User: Which surface does this minibinder cover on the HYR domain of mouse Sushi, von Willebrand factor type A, EGF and pentraxin domain-containing protein 1?

Target: VEPPVIDWCRSPPPIQVVEKEHPASWDEPQFSDNSGAELVITSSHTQGDMFPHGETVVWYTATDPSGNNRTCDIHIVIKG

Starting binder: MSAEEMLDRLMLLINQLLLIKVLAKRGASPDELEKAWKKVKKEAKKARKEAKNIEPESKNERKILEKRLKKLDKELKKAKKAIKEAKRRASS

Structure prediction before any mutation:
Amino acid sequence: VEPPVIDWCRSPPPIQVVEKEHPASWDEPQFSDNSGAELVITSSHTQGDMFPHGETVVWYTATDPSGNNRTCDIHIVIKG
Amino acid sequence: MSAEEMLDRLMLLINQLLLIKVLAKRGASPDELEKAWKKVKKEAKKARKEAKNIEPESKNERKILEKRLKKLDKELKKAKKAIKEAKRRASS
């Protein structure tokens, strides 16, 4: 049984601001399974969360019914 | 412009709207936020017109571009609402 496939995993561009933190949004990663099985998606953050200066990794994990998984890392970069 | 460049441009506009919404809730000047919102709205209209001429490289890229355009419209409305609420608070 093959693990989930990443169809789209792309970080948003860096945000350049003077503020100490900034909200961010990104493309929801897209996953699929060749068998057509339903995937469970979990993540570390919510769209629109506030992020501090620096780099934060937002991970998404797709898990199939067999327990196989695939992870996509989204890099949120706030710089000033 | 490439589809990837348009996606980046649209996301930067969305992020500016997210900041406007946050600042409105935190008491920043509603008049200054409205100026910023109008600028983003103008840029969003321009970007939407340009996006019509872009050929995405894949089915997934087309899907993401369409979702991003819808999200941009949604965030424009949310930020405007936040500014209206801020004006209401400032006038009471």

Advisor: It covers several strands and proline-rich loops. Binder helix 1 runs from target Trp8 and Arg10, past Pro13 and Ser25, to Glu21. Helix 3 lies against target Asp7, Trp8 and Asp27. All structures and binding outcomes here are computed, not measured.

User: Taking that binder as the working design, is there any binding penalty from Glu4Asp?

Advisor: None is predicted, and no bonus either. The shorter acid in helix 1 adds a salt bridge and a backbone hydrogen bond to target Arg10, without evident benefit. Glu4 stays.

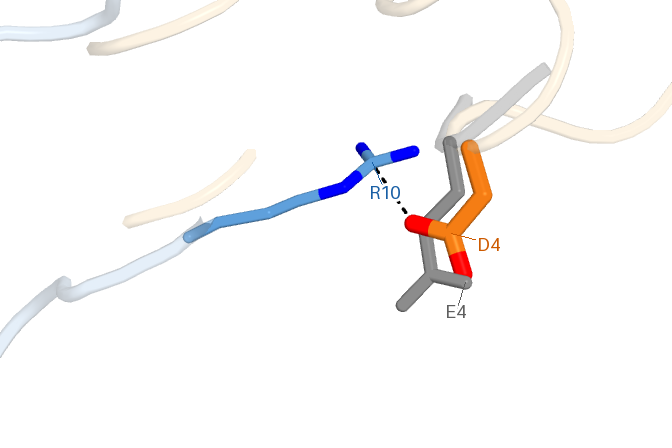
Glu4Asp beside target Arg10, with the old side chain gray, the new one orange and target residues blue. In every panel, a dashed line is a polar contact in that particular model; only those that persist from model to model count as bonds in the text.

User: Would Leu12Thr with Lys67Tyr be worth keeping?

Advisor: No, predicted binding declines. In helix 1, threonine largely gives up leucine's contact with target Pro13. In helix 3, tyrosine loses lysine's faint touch on target Gln30. Either could be responsible.

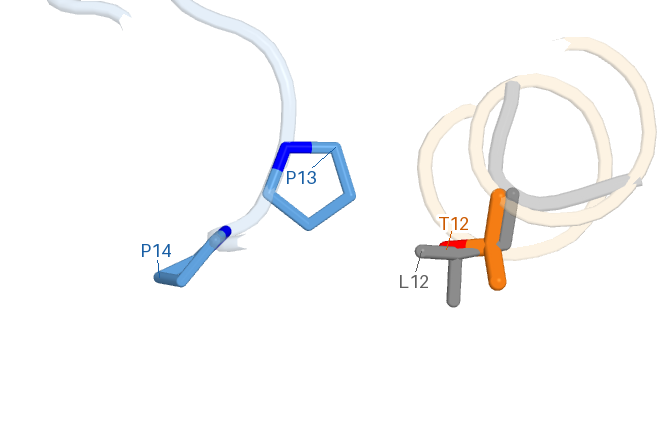
Leu12Thr beside target Pro13 and Pro14.

User: What do Met11His and Arg68Lys do to binding?

Advisor: They weaken it in the prediction. His11 hydrogen-bonds to the backbone of target Ser25 but loses methionine's contact with target Trp26. Lys68 preserves the salt bridge to target Asp27. Neither is adopted.

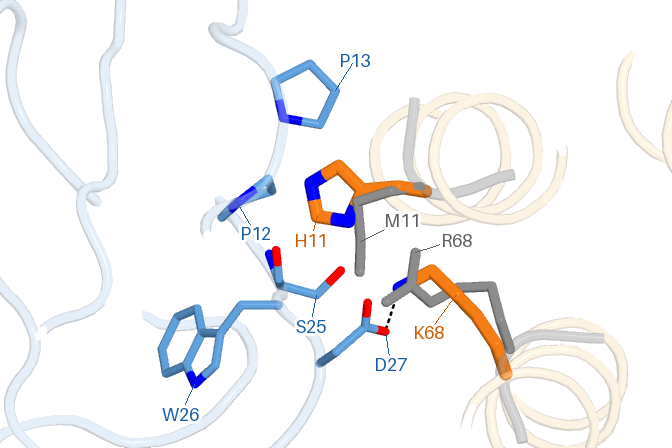
Met11His and Arg68Lys among target Pro13, Ser25, Trp26 and Asp27.

User: Say we engineer in Met11His with Lys63Arg. Gain, loss or no real change?

Advisor: A predicted loss, although Arg63 gains a hydrogen bond to target Gln30. His11 bonds to the target's Ser25 backbone while binder Asn15 lets go of it. Both histidine variants fare worse, suggesting that this patch prefers flexible, nonpolar methionine.

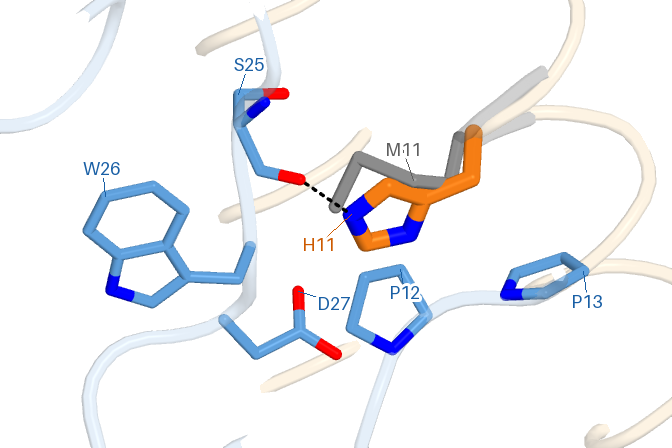
Met11His among target Pro12, Pro13, Ser25 and Trp26.

User: What happens to binding with Asn60Thr and Lys71Val?

Advisor: It is predicted to rise slightly, and both helix 3 mutations enter the working design. Thr60 trades a hydrogen bond to the target's Asp7 backbone for packing against target Asp7, Trp8 and Gln30. Val71 loses lysine's bond to target Ser25. The new packing may outweigh those losses, but neither mutation is isolated.

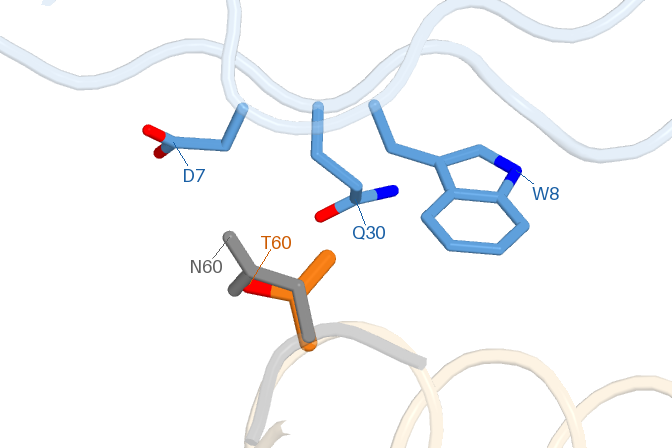
Asn60Thr beside target Asp7, Trp8 and Gln30.

User: Any penalty from Glu4Asp with Arg26Tyr?

Advisor: Yes, a predicted penalty. Asp4 pairs with target Arg10, but Tyr26 forfeits arginine's salt bridge to target Glu21. Since Glu4Asp alone is neutral, the missing positive charge is the likelier cause.

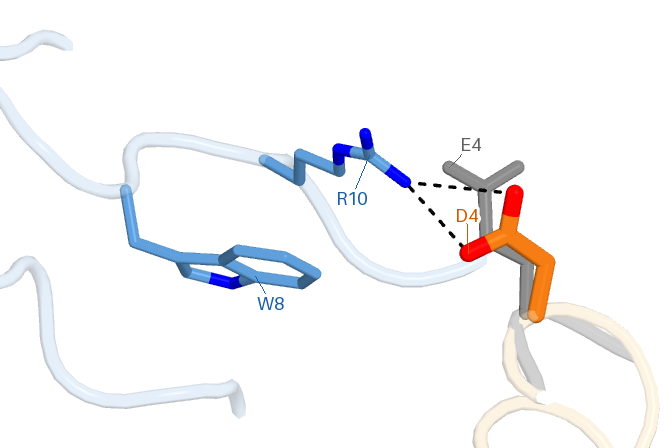
Glu4Asp beside target Trp8 and Arg10.

User: If Asp8Trp and Thr60Arg were adopted, would they be worth keeping?

Advisor: No, predicted binding falls sharply. Beforehand, Asp8 meets target Arg10 and Pro13, and Thr60 rests against target Trp8. With these bulkier replacements the binder cannot be placed reliably, so no new contacts explain the fall.

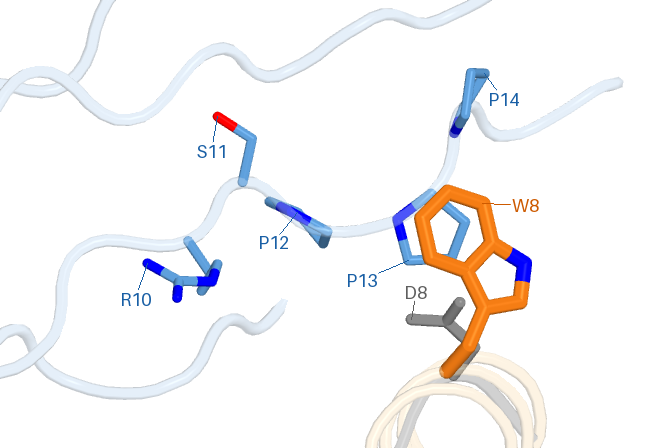
Asp8Trp with the target stretch from Arg10 to Pro14.

User: What do Ile14Val and Arg68Gln do?

Advisor: Nothing notable; modelled binding holds steady, and the working design stands. Position 14 only grazes target Ser25 either way. Gln68 gives up the salt bridge to target Asp27, which seems dispensable here.

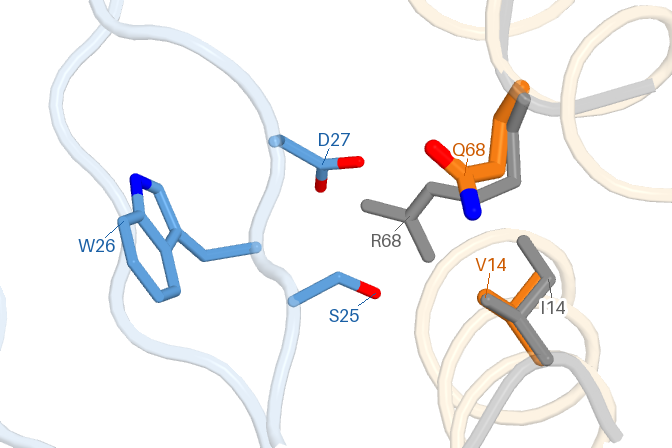
Arg68Gln and Ile14Val near target Ser25, Trp26 and Asp27.

User: Say we introduce Asp8Glu and Arg68Thr. Gain, loss or neither?

Advisor: No real change is predicted, so neither carries forward. Glu8 still touches target Pro13 but no longer pairs with target Arg10, while Thr68 holds target Asp27 by a hydrogen bond instead of a salt bridge. Competition from water may make these charge pairs worth little.

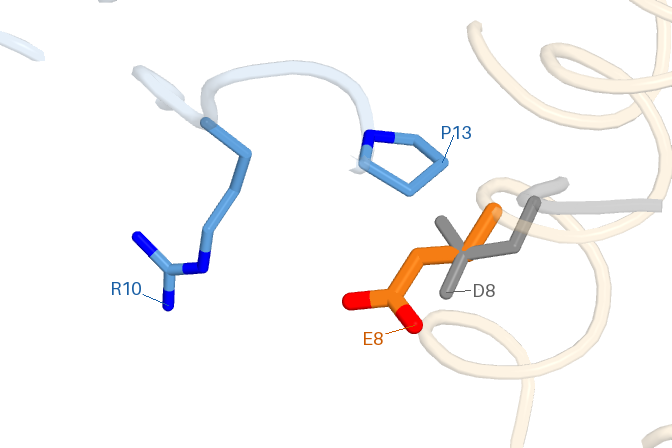
Asp8Glu beside target Arg10 and Pro13.

User: What happens in the variant with Asp8Gln and Ile64Met?

Advisor: Binding is expected to stay put, and the working design stays too. Gln8 loses the salt bridge to target Arg10, while Met64 covers target Trp8, Asp27 and Gln30 as isoleucine does. Opposing effects could be cancelling.

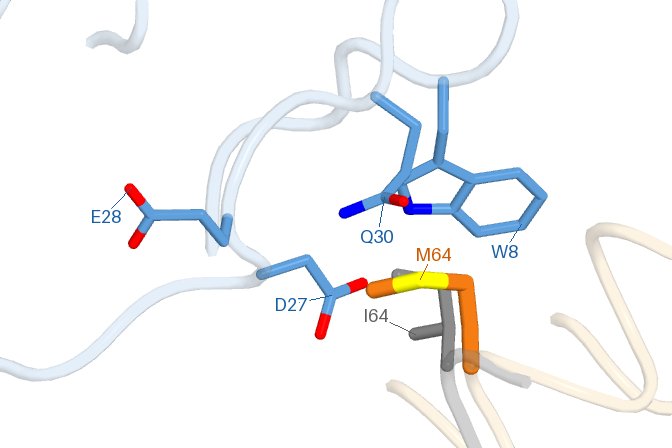
Ile64Met among target Trp8, Asp27 and Gln30.

User: Any penalty from Asn15Ile with Ile64Leu?

Advisor: Yes, a large predicted one, with no dependable binding arrangement. Isoleucine's side chain cannot reproduce Asn15's hydrogen bond to the target's Ser25 backbone, and leucine may fit differently against target Trp8. This round cannot separate the two.

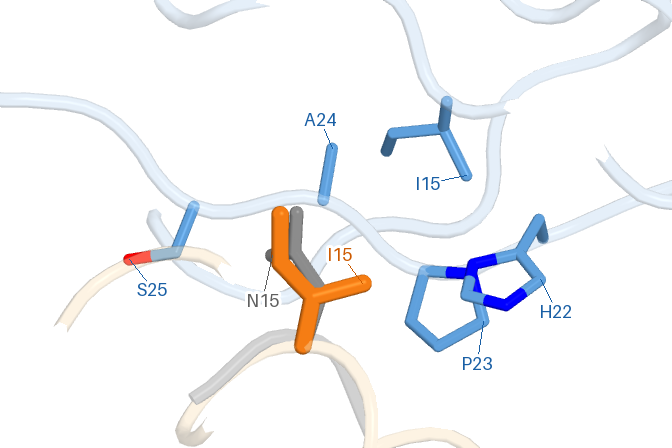
Binder Asn15Ile with target Ile15, Ala24 and Ser25.

User: Would Leu19Tyr and Arg26Lys be worth adopting?

Advisor: Not especially; computed binding barely changes, so they are set aside. Tyr19 keeps target His22 and exchanges target Pro23 for Val17. Lys26 moves the salt bridge from target Glu21 to Glu19, suggesting that either acid can serve.

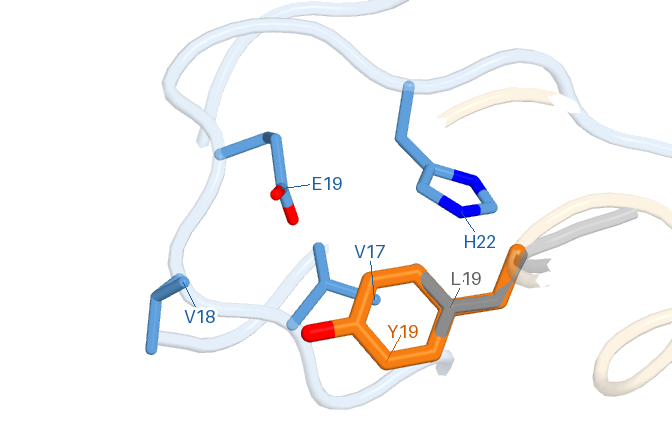
Leu19Tyr near target Val17 and His22, with the old binder laid onto the new pose.

User: What does Ile64Arg do to binding?

Advisor: It weakens predicted binding. Arg64 still touches target Trp8 and hydrogen-bonds to target Gln30, but leaves target Asp27. Binder Leu7 and Thr60 also lose the tryptophan, so a long, charged side chain apparently disturbs this nonpolar cluster.

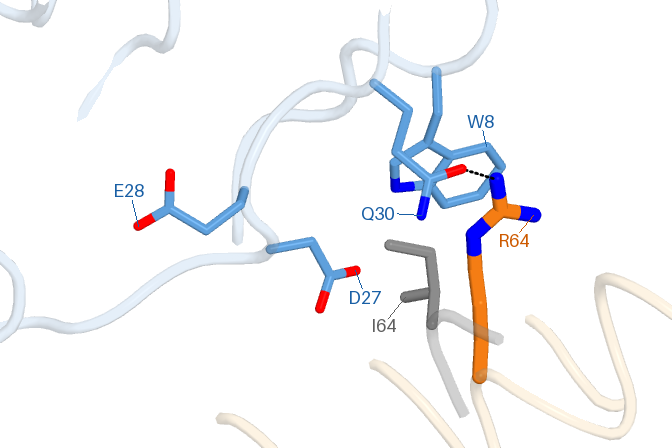
Ile64Arg among target Trp8, Asp27 and Gln30.

User: Say we build in Val22Pro and Ile64Ala. Which way does binding go?

Advisor: Down, in the prediction. Small Ala64 reaches target Trp8 but no longer Asp27 or Gln30. Pro22 slips away from target Pro23 and may distort helix 1, where Arg26 loses target Glu21. Both could contribute.

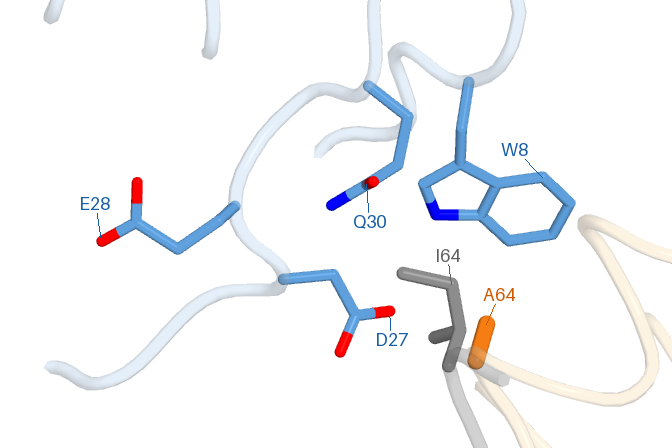
Ile64Ala among target Trp8, Asp27 and Gln30.

User: What happens with Thr60Val and Ile64Met?

Advisor: Predicted binding goes up, and both join the working design. Val60 keeps target Asp7 and Trp8 but drops Gln30, while Met64 retains isoleucine's partners. Replacing threonine's hydroxyl with a methyl, next to a flexible methionine, may suit the tryptophan ring, though the credit belongs to the pair.

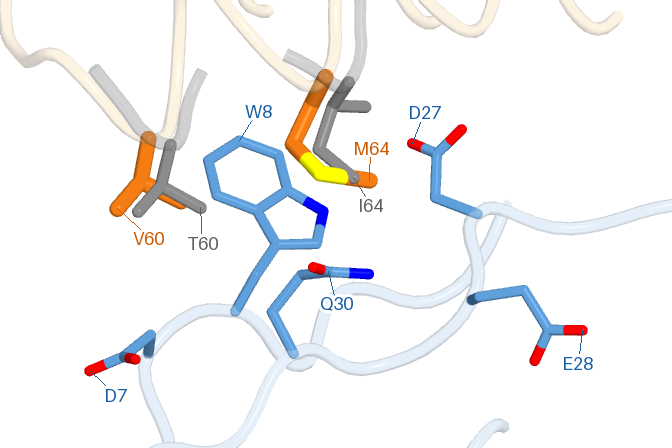
Ile64Met and Thr60Val among target Asp7, Trp8, Asp27 and Gln30.

User: Any penalty from Leu19Tyr with Lys67Asn?

Advisor: Yes, one is predicted. Tyr19 leaves target His22 for Val17, and Asn67 loses a glancing contact with target Gln30. Binder Glu4, Asp8 and Met11 also shed contacts, so helix 1 may shift. Tyrosine is tolerated in the earlier pairing, which leaves the cause uncertain.

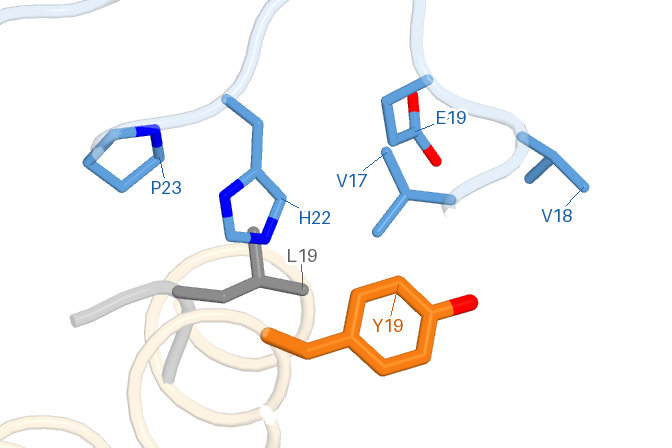
Leu19Tyr near target Val17, His22 and Pro23.

User: Would Asn15Leu be worth keeping?

Advisor: No, modelled binding declines. Leucine leans on target Ala24 but loses asparagine's contact with target Ile15 and its hydrogen bond to the target's Ser25 backbone. Together with the Asn15Ile round, this suggests that the backbone there wants a polar partner.

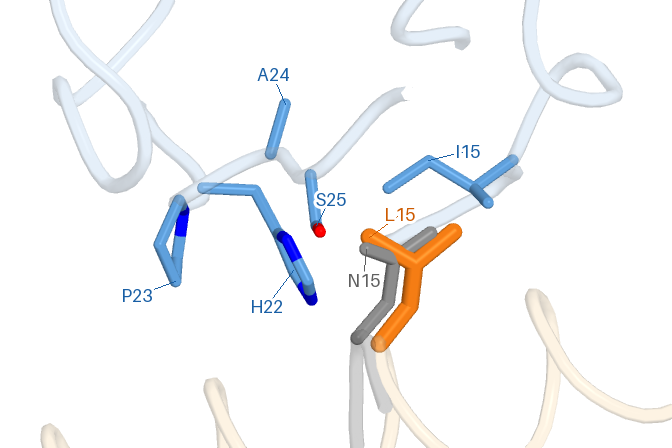
Asn15Leu among target Ile15, Ala24 and Ser25.

User: What does Arg68Lys do by itself?

Advisor: It strengthens predicted binding and enters the working design. Lysine keeps the salt bridge to target Asp27, adds a hydrogen bond to the target's Trp26 backbone and avoids arginine's close approach to positively charged target Arg10. Less repulsion may help. Its earlier poor showing could reflect Met11His or the different background.

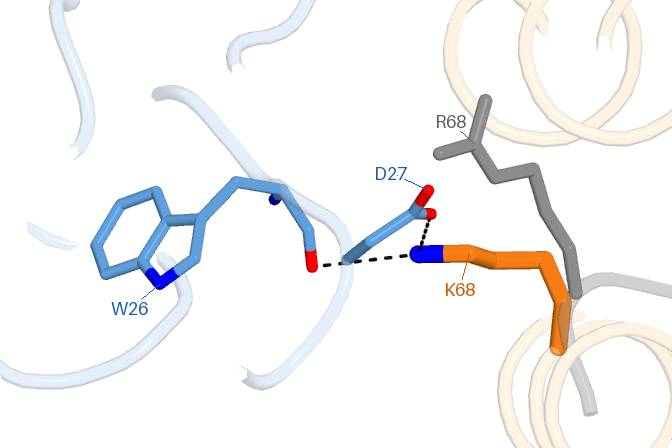
Arg68Lys beside target Trp26 and Asp27.

User: Say we add Glu4Asp and Val60Trp. Gain, loss or no real change?

Advisor: A large predicted loss. Asp4 pairs with target Arg10 but leaves target Trp8, while Trp60 touches target Asp7, Trp8 and Gln30, and binder Lys63 loses its bond to that glutamine. These contacts hardly explain so large a drop. Tryptophan's bulk is the likelier cause, given that Glu4Asp is neutral in the starting binder.

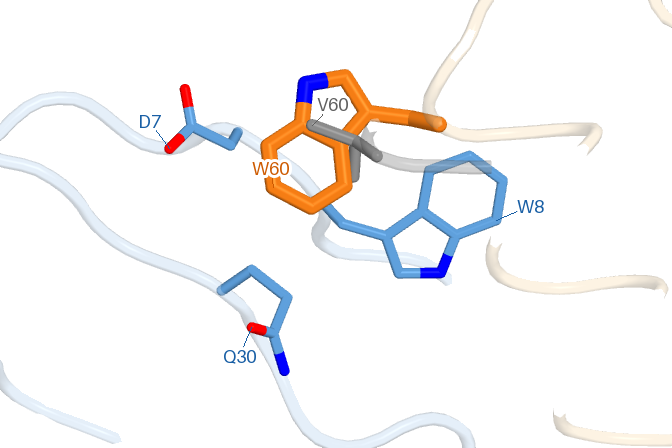
Val60Trp among target Asp7, Trp8 and Gln30.

User: Which design comes out best overall?

Advisor: The one carrying Asn60Val, Ile64Met, Arg68Lys and Lys71Val. It is predicted to bind far better than the start, with a confidently modelled interface.

Final binder: MSAEEMLDRLMLLINQLLLIKVLAKRGASPDELEKAWKKVKKEAKKARKEAKNIEPESKVERKMLEKKLKVLDKELKKAKKAIKEAKRRASS

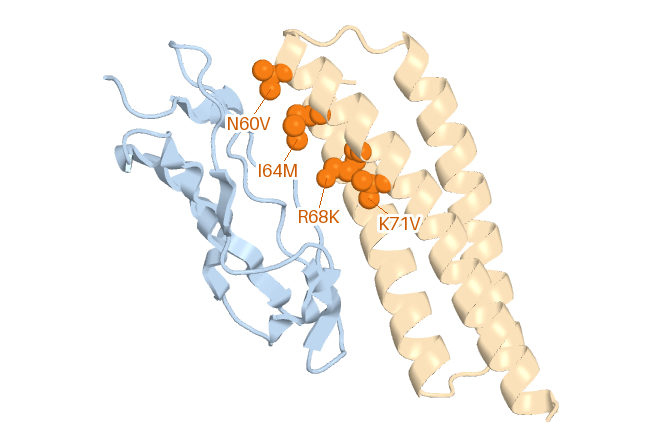
The final complex, with the target pale blue, the binder pale orange and side chains that differ from the start as orange spheres.

User: So what does this target want from a binder?

Advisor: The predictions favor nonpolar cover for target Trp8, supplied by binder Leu7, compact Val60 and flexible Met64. Along helix 1, they favor Met11 against target Pro12 and Trp26, polar Asn15 bonding to target Ser25, and leucines at 18 and 19 beside target Pro23. Positive charge suits binder position 26, near target Glu19 and Glu21, and lysine suits position 68, beside target Asp27. The salt bridge from binder Asp8 appears less important.

They disfavor leucine at binder position 15 and arginine at 64. On the less certain evidence of paired mutations, they also argue against histidine at 11, isoleucine at 15, losing the charge at 26 and bulky side chains at 60.